Researcher: A leucine on the target's last helix lies against all three binding loops of this starting nanobody. The target is a DUF1244 domain-containing protein from Erythrobacter.

Target: MDTNTDPLDQLPDAVAATAFRRLVRHLRHRHDAQNIDLMGLAGFCRNCLADWIVDGGFDGDKATAREVIHGMPQDEWKATRQTPATPEQLARMEASLARNAKE

Starting nanobody, numbered sequentially along the chain: QVQLQESGGGLVQAGGSLRLSCAASRSIGVAIYENWYRQPPGMQRELVATIKLDGTTDYADSVKGRFTISRDRARNTVYLQMNSLKPEDTGVYYCNARAVTYDDLSFYDYWGQGTQVTVSS

Co-folded model of the target and the binder:
């Protein structure tokens, strides 16, 4: 008997998928949470979620995966939702991404 | 368009050393990983060495203790020092980087064209 199973891995796929779609739609709604600030806080952003569905076997290109996550083409998101990053935001992102590499 | 360029390959006798370099033509943003892969003749490409953003490194078991990855951020260059070379190390060596660009916060993968390393007995 394998007793080392993480409870997260025991979620049925349908339950996990429902939660993931809720997360993605919430992030679309909260477009005030900039990708640069998500990167600085947690080391991932909406673009990471697009990469993760590609890693999971999404049958489409990178641009299509980003459109799935953002709910619109990437160029439209950048033009209508995204603000220019400040030097301080970029520094926080770099430090946060270095913490990702620690494991 | 940013390109990675490998150099330092060549023919060397077993037991010898080579130093490979991988230079970026321009800054690629925040490099999350910088890797060396190799493709032996007739085989699949395999990961040889990784250096991460925080400076930690990892190596394939077959090269541990003989190969060292390092980088010079000022020169936008990553190195692979290869010591105690064996005929089994023969192959095309590729550098690779995954980076986040500053202007669109997107992840991109960059590859070099490869450099041949041949180790004769």
């Amino acid at each position: 008997m394998d007793t080392n199973t993480d409870p997260l891995d025991q979620l049925p796929d349908a339950v996990a998928a429902t939660a993931f779609r809720r997360l993605v739609r919430h992030l679309r709604h909260r477009h005030d949470a900039q990708n640069i600030d998500l990167m600085g806080l947690a080391g991932f952003c909406r673009n990471c979620l697009a990469d993760w569905i590609v890693d999971g076997g999404f049958d489409g290109d990178k641009a299509t995966a980003r459109e799935v996550i953002h709910g619109m083409p990437q160029d439209e998101w950048k033009a209508t939702r995204q603000t220019p990053a400040t030097p301080e935001q970029l520094a926080r992102m770099e430090a946060s991404l270095a913490r990702n590499a620690k494991e | 368009q940013v390109q990675l360029q490998e150099s330092g390959g060549g023919l060397v006798q077993a037991g010898g050393s080579l130093r490979l370099s991988c230079a970026a033509s321009r800054s690629i943003g925040v490099a999350i990983y910088e890797n060396w892969y190799r493709q032996p003749p007739g085989m699949q490409r395999e990961l040889v060495a990784t250096i991460k953003l925080d400076g930690t490194t990892d190596y394939a078991d077959s090269v541990k203790g003989r190969f060292t990855i390092s980088r010079d951020r000022a020169r936008n260059t990553v190195y692979l020092q290869m010591n105690s070379l064996k005929p089994e190390d023969t192959g095309v060596y590729y550098c690779n980087a995954r980076a986040v660009t500053y202007d669109d916060l997107s992840f991109y993968d960059y590859w070099g064209q490869g450099t041949q390393v041949t180790v004769s007995s």

How do they meet?

Modeller: All structures and outcomes here are predictions from modelled complexes, not measurements. That leucine is target L97, touched by binder V30 and I32 in CDR1, L53 in CDR2 and V100 in CDR3. CDR3 also covers target N35, I36, M39, C48, L90 and M93, and makes polar contacts with N47, D51, K62 and R66.

Researcher: The first trial is L53T+R98K+Y102V+D104F. Binder L53 rests on target L97 and A98, R98 pairs with target D51, Y102 covers target L90 and M93, and D104 touches target K78.

Modeller: Predicted affinity falls sharply, and the model cannot place the variant reliably. Shrinking two hydrophobic contacts may contribute, but no single mutation can be blamed. The starting design remains the baseline.

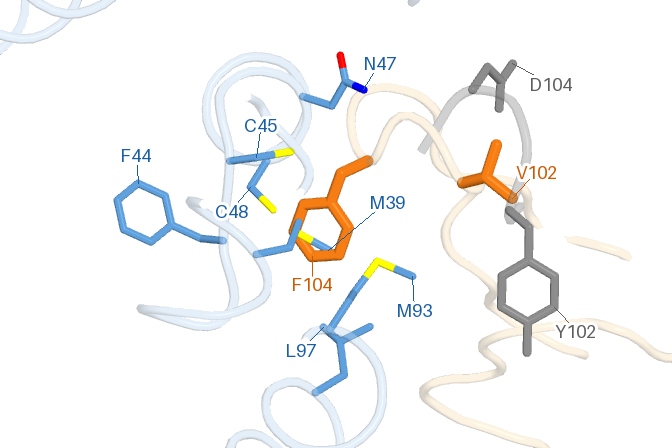
D104F and Y102V overlaid on the earlier pose near target M39, N47 and M93, with old side chains gray, new ones orange and target residues blue. These views use one predicted model apiece and draw its polar contacts as dashes; the text follows the consensus of the predictions, so the two can differ.

Researcher: What about I28L+T57I? Neither binder residue, in CDR1 and CDR2 respectively, has a steady target contact.

Modeller: Predicted affinity increases, and both mutations join the baseline. The new side chains make no steady contact either, so the interface offers no explanation.

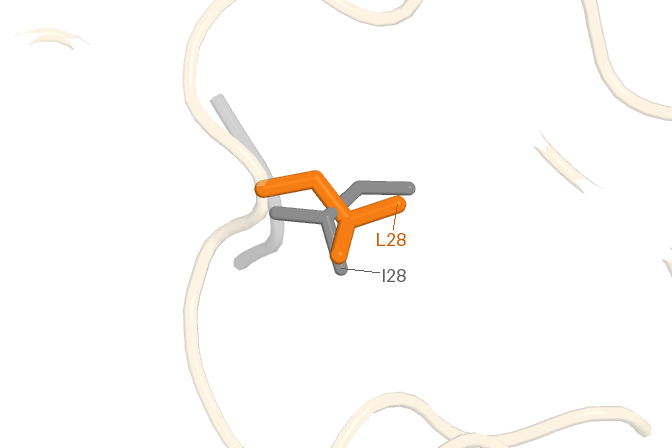
I28L, with no target residue close enough to draw.

Researcher: R98H changes the CDR3 arginine that forms a salt bridge with target D51.

Modeller: It is predicted to be neutral and is not kept. The histidine has no steady partner, but binder S106 gains a hydrogen bond to target D51, and binder D103 a backbone bond to target K78. These may offset the lost bridge.

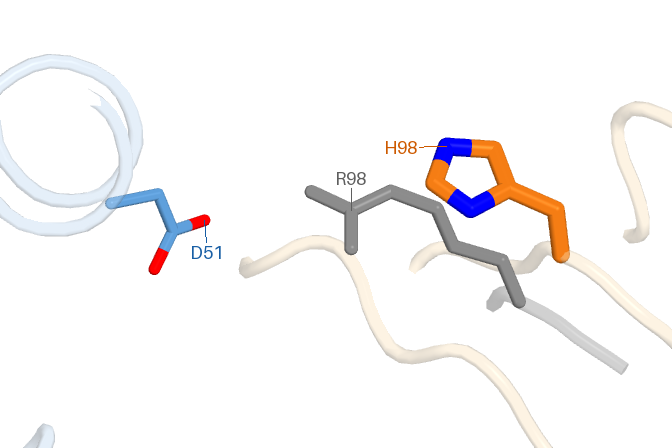
R98H beside target D51.

Researcher: And L53R, replacing the binder leucine on target L97 and A98?

Modeller: The variant is less likely to bind, by the model, so the baseline stands. The arginine bridges to target E94, while binder framework residue R73 loses its own bridge there. It probably gives up hydrophobic packing merely to exchange one charge pair for another.

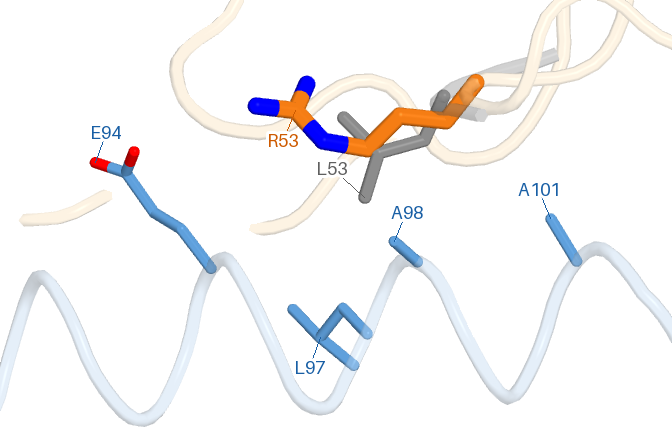
L53R with target E94, L97, A98 and A101.

Researcher: S106N alters a CDR3 serine that hydrogen-bonds to target R66.

Modeller: Predicted affinity rises, and the mutation is carried forward. Asparagine bonds to both target N47 and R66 and lies against the arginine. Its amide can donate and accept hydrogen bonds, which plausibly suits this polar patch, although binder Y108 loses its bond to target R66.

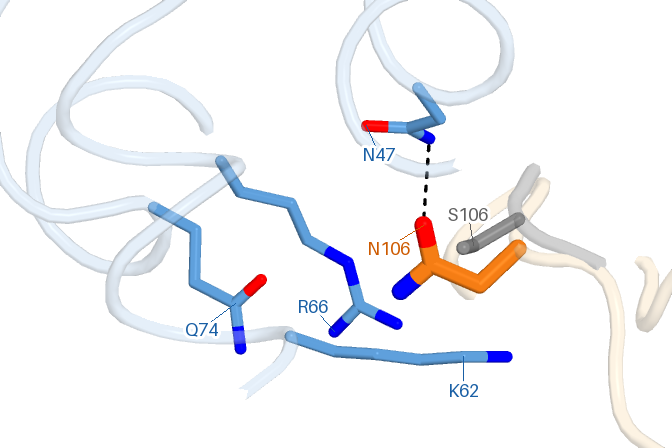
S106N among target N47, K62, R66 and Q74.

Researcher: How does L53V+N106S fare? Binder L53 contacts target L97 and A98, and binder N106 links target N47 and R66.

Modeller: Predicted affinity decreases, and neither is kept. Valine reaches only target A98, serine loses the hydrogen bond to target N47, and binder R98 loses its bridge to target D51. Undoing the earlier gain at position 106 may be enough, leaving valine's share unclear.

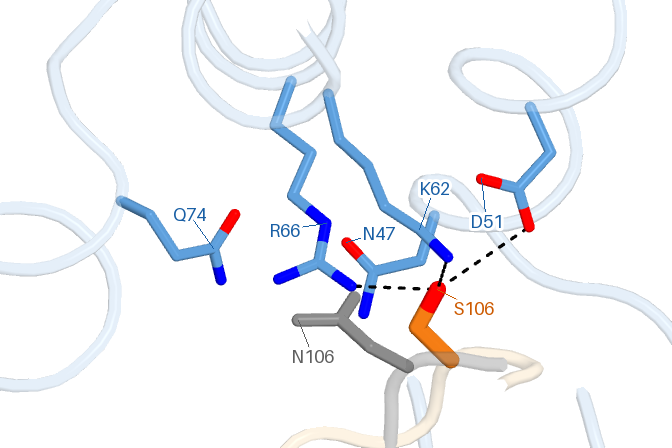
N106S with target N47, D51, K62 and R66.

Researcher: D103E+N106S pairs that same reversal with a change to binder D103, which only grazes target K78 and Q82.

Modeller: The pair is predicted to be deleterious and is dropped. Glutamate stays just as peripheral. Serine bonds to target K62 and R66 but not N47, and the binder R98 bridge disappears again. This baseline appears to prefer asparagine.

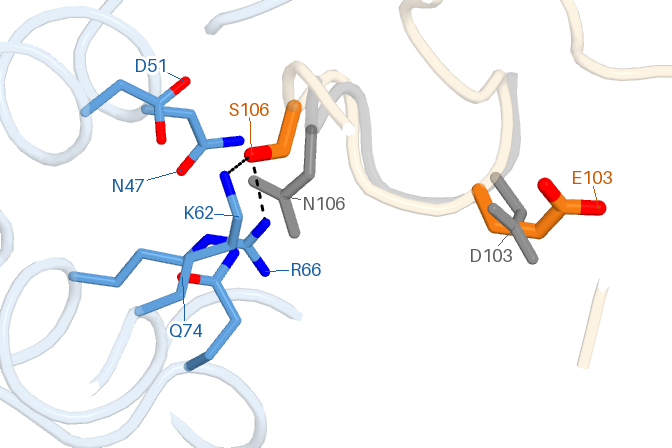
N106S and D103E, with target N47, K62, R66 and Q74.

Researcher: Y108R replaces a CDR3 tyrosine that now has no steady target contact.

Modeller: Predicted affinity holds about level, and the baseline is unchanged. Arginine finds no steady partner either, which may be why the added charge matters little.

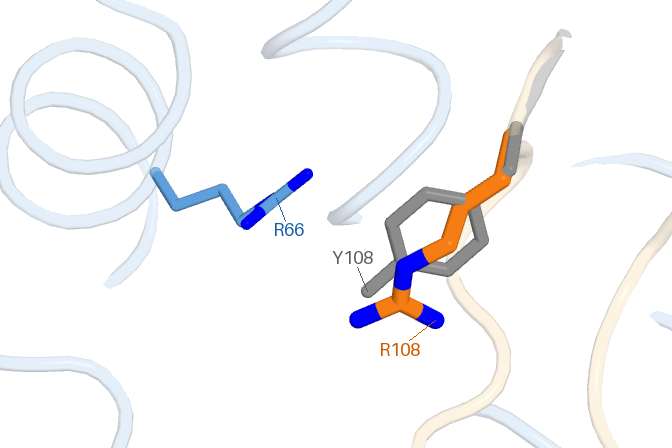
Y108R near target R66.

Researcher: Take V30I+K52N+D104N+Y108K. Binder V30 sits on target E94 and L97, K52 brushes target A101, D104 makes a backbone bond to target N47, and Y108 has no steady partner.

Modeller: Predicted affinity falls, so all are discarded. Binder I30 adds target M93, and N104 keeps the backbone bond and adds target Q74, while N52 and K108 make no steady contact. Binder V100 and Y102 both lose target M93, perhaps displaced by the larger isoleucine, though nothing isolates that effect.

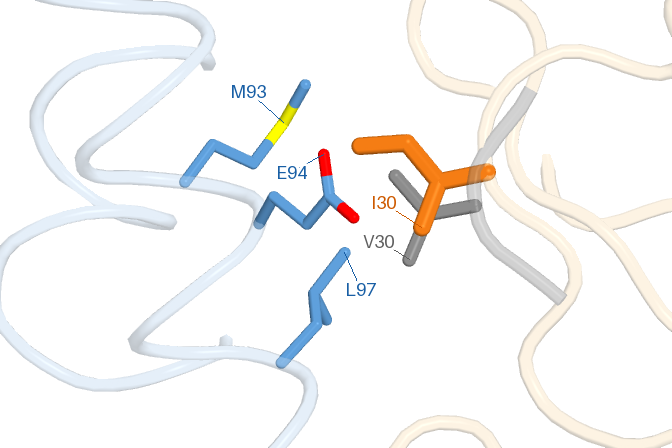
V30I against target M93, E94 and L97.

Researcher: What of E34M+L53V+T101P+N106S? Binder E34 in CDR1 and T101 in CDR3 lack steady contacts, L53 lies on target L97 and A98, and N106 bonds to target N47 and R66.

Modeller: By the model, this variant is more likely to bind, and all four enter the baseline. Binder V53 meets target E94 and A98, and S106 bonds to target D51, which binder R98 releases. Binder D104 bridges to target R66, while I32 and K52 engage target A101.

L53V+N106S alone lowered predicted affinity, so E34M, T101P or both make the difference, without any steady contact of their own. Proline restricts the backbone and might shape CDR3, but that is an inference.

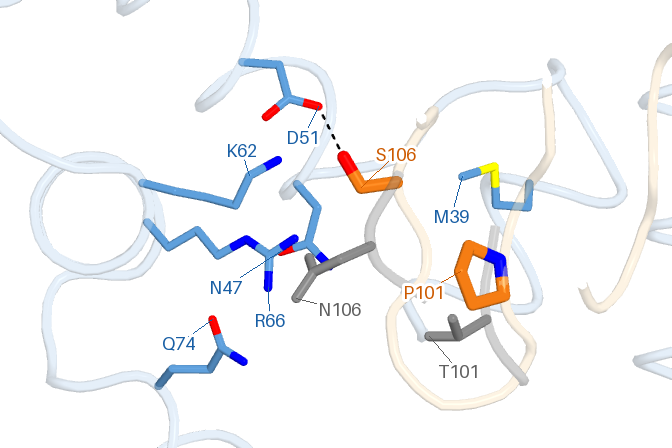
N106S and T101P, with target M39, N47, D51 and R66.

Researcher: I32A+Y102F changes binder I32, on target L97 and A101, and binder Y102, on target L90 and M93.

Modeller: Predicted affinity drops steeply, and the baseline stays. Phenylalanine preserves both ring contacts, whereas alanine loses target L97 and scarcely reaches A101. The lost bulk is the likelier cause, although the missing hydroxyl cannot be excluded.

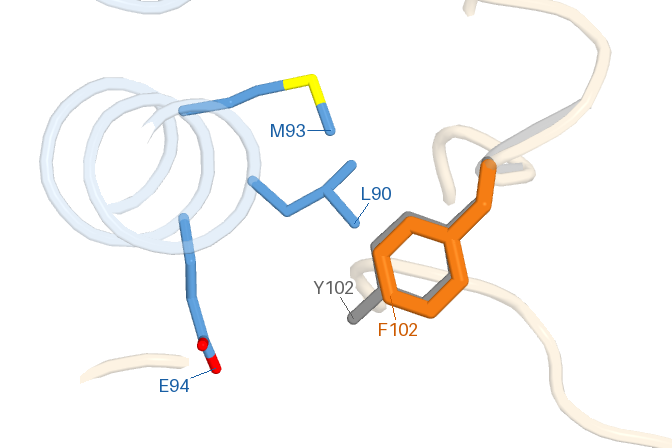
Y102F beside target L90, M93 and E94.

Researcher: S106R replaces the binder serine now bonded to target D51.

Modeller: It is predicted to be deleterious and is left behind. Arginine lies against target D51 and forms a salt bridge with it, but also comes close to target K62 and R66. Repulsion from those positive neighbours probably outweighs the bridge.

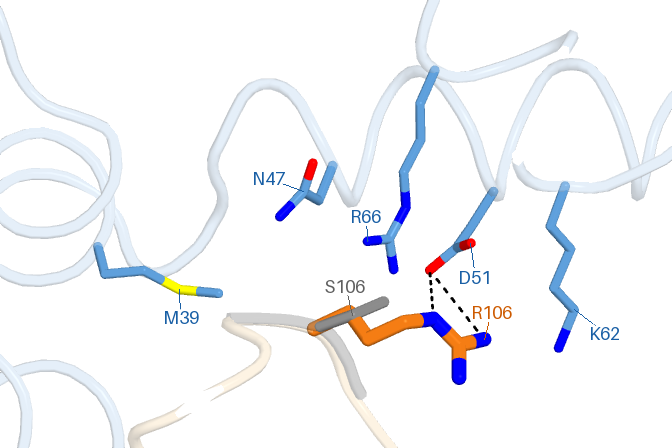
S106R among target N47, D51, K62 and R66.

Researcher: Consider D104E+S106Q+F107Y+Y108F, all in CDR3. Binder D104 pairs with target R66, S106 bonds to target D51, F107 rests on target C48 and L97, and Y108 skims target K62 and R66.

Modeller: Predicted affinity decreases greatly, and none is retained. Binder E104 bridges to target K78 instead, Q106 bonds to target R66, and F108 has no steady contact. Binder Y107 loses the snug fit and only brushes the target, perhaps because its hydroxyl suits that hydrophobic spot poorly. CDR1 and CDR2 also lose contacts, so the cause may be shared.

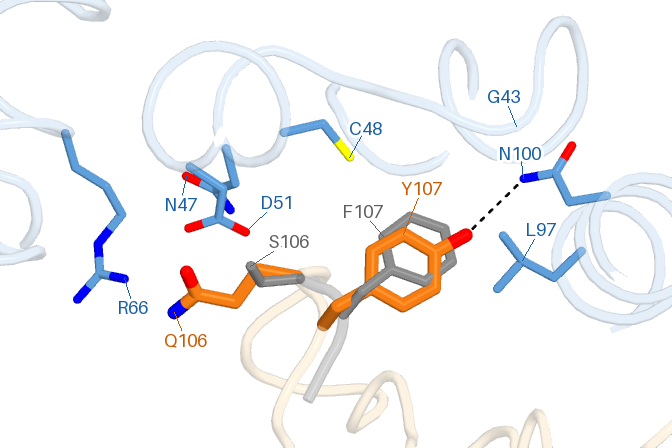
F107Y and S106Q, with target C48, D51, R66 and L97.

Researcher: V53L+P101T restores two original binder residues. V53 touches target E94 and A98, and P101 has no steady contact.

Modeller: The variant is far less likely to bind, by the model, so valine and proline stay. Leucine returns to target L97 and A98, and threonine makes no steady contact. Binder I32 and K52 lose target A101, and binder S106 switches from target D51 to R66. At least one of the replaced residues seems to support the baseline's arrangement.

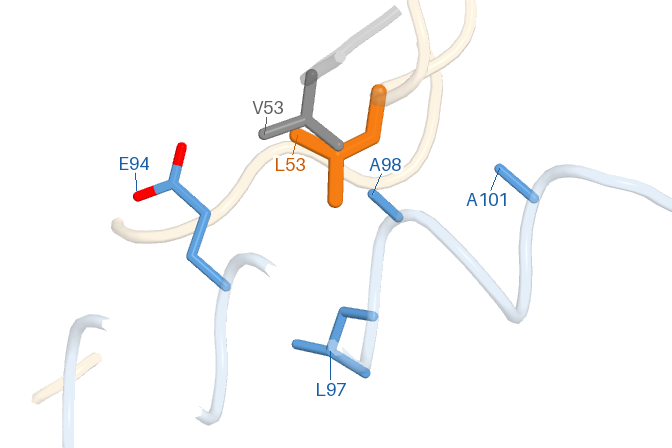
V53L with target E94, L97, A98 and A101.

Researcher: And V30I+I32L+V53L+V100I? Binder V30, I32 and V100 all touch target L97. V30 also meets target E94, I32 meets target A101, and V53 lies on target E94 and A98.

Modeller: Predicted affinity falls a long way, leaving the baseline in place. All four new side chains touch target L97, but binder F107 loses it, and positions 32 and 52 lose target A101. The mutations are chemically mild, yet together they may overcrowd the space around the leucine.

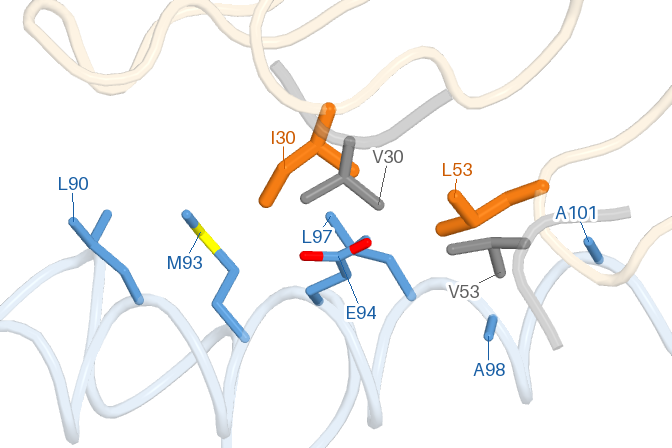
V30I and V53L along target M93, E94, L97 and A98.

Researcher: V100L+F107N changes binder V100, on target L97, and binder F107, on target C48 and L97.

Modeller: The pair is predicted to be strongly deleterious and is rejected, with no dependable bound structure emerging. Replacing an aromatic ring with a small polar amide plausibly removes important packing, but the leucine may contribute too.

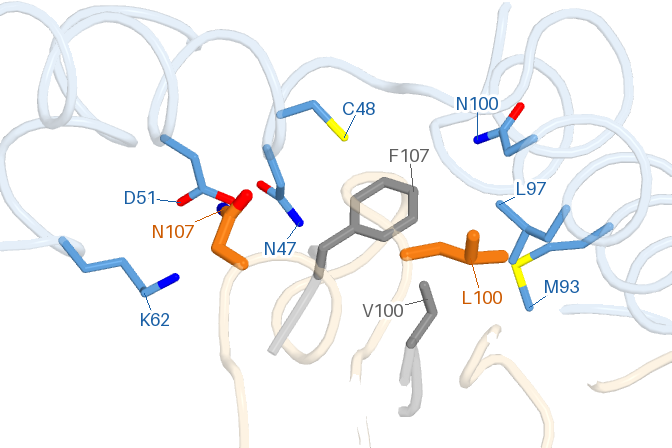
F107N and V100L overlaid on the earlier pose near target C48, M93 and L97.

Researcher: Which design comes out best overall?

Modeller: The one carrying I28L+E34M+L53V+T57I+T101P, with serine back at position 106. Its predicted affinity is far above the start's, and its interface is modelled with moderate confidence.

Final nanobody: QVQLQESGGGLVQAGGSLRLSCAASRSLGVAIYMNWYRQPPGMQRELVATIKVDGTIDYADSVKGRFTISRDRARNTVYLQMNSLKPEDTGVYYCNARAVPYDDLSFYDYWGQGTQVTVSS

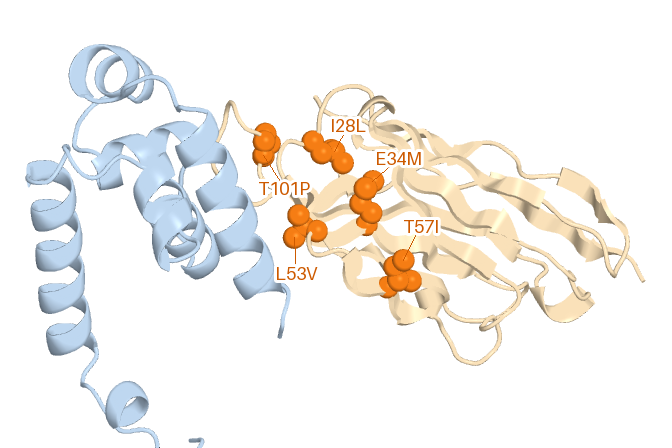
The final complex, target pale blue and binder pale orange, with side chains that differ from the start as orange spheres.

Researcher: So what does this target want from a binder?

Modeller: The predictions favor closely fitted hydrophobic side chains around target L97: binder V30, I32, V100 and F107, with V53 alongside on target A98. They retain an aromatic ring at binder 102 over target L90 and M93. Binder L105 covers target N35, I36 and M93, though it is never varied.

Around that core, binder R73 pairs with target E94, D104 with target R66, and K52 bonds to the backbone of target A101. Binder 106 suits a small, neutral hydrogen-bonding residue, serine or asparagine depending on the surrounding sequence. Positions without contacts matter too, and the model favors keeping binder L28 with I57, and M34 with P101.

The predictions disfavor arginine at binder 53 or 106, even though each forms a salt bridge. On the weaker evidence of combined mutations, they also disfavor shrinking binder I32, making F107 more polar, or enlarging several side chains around target L97 at once.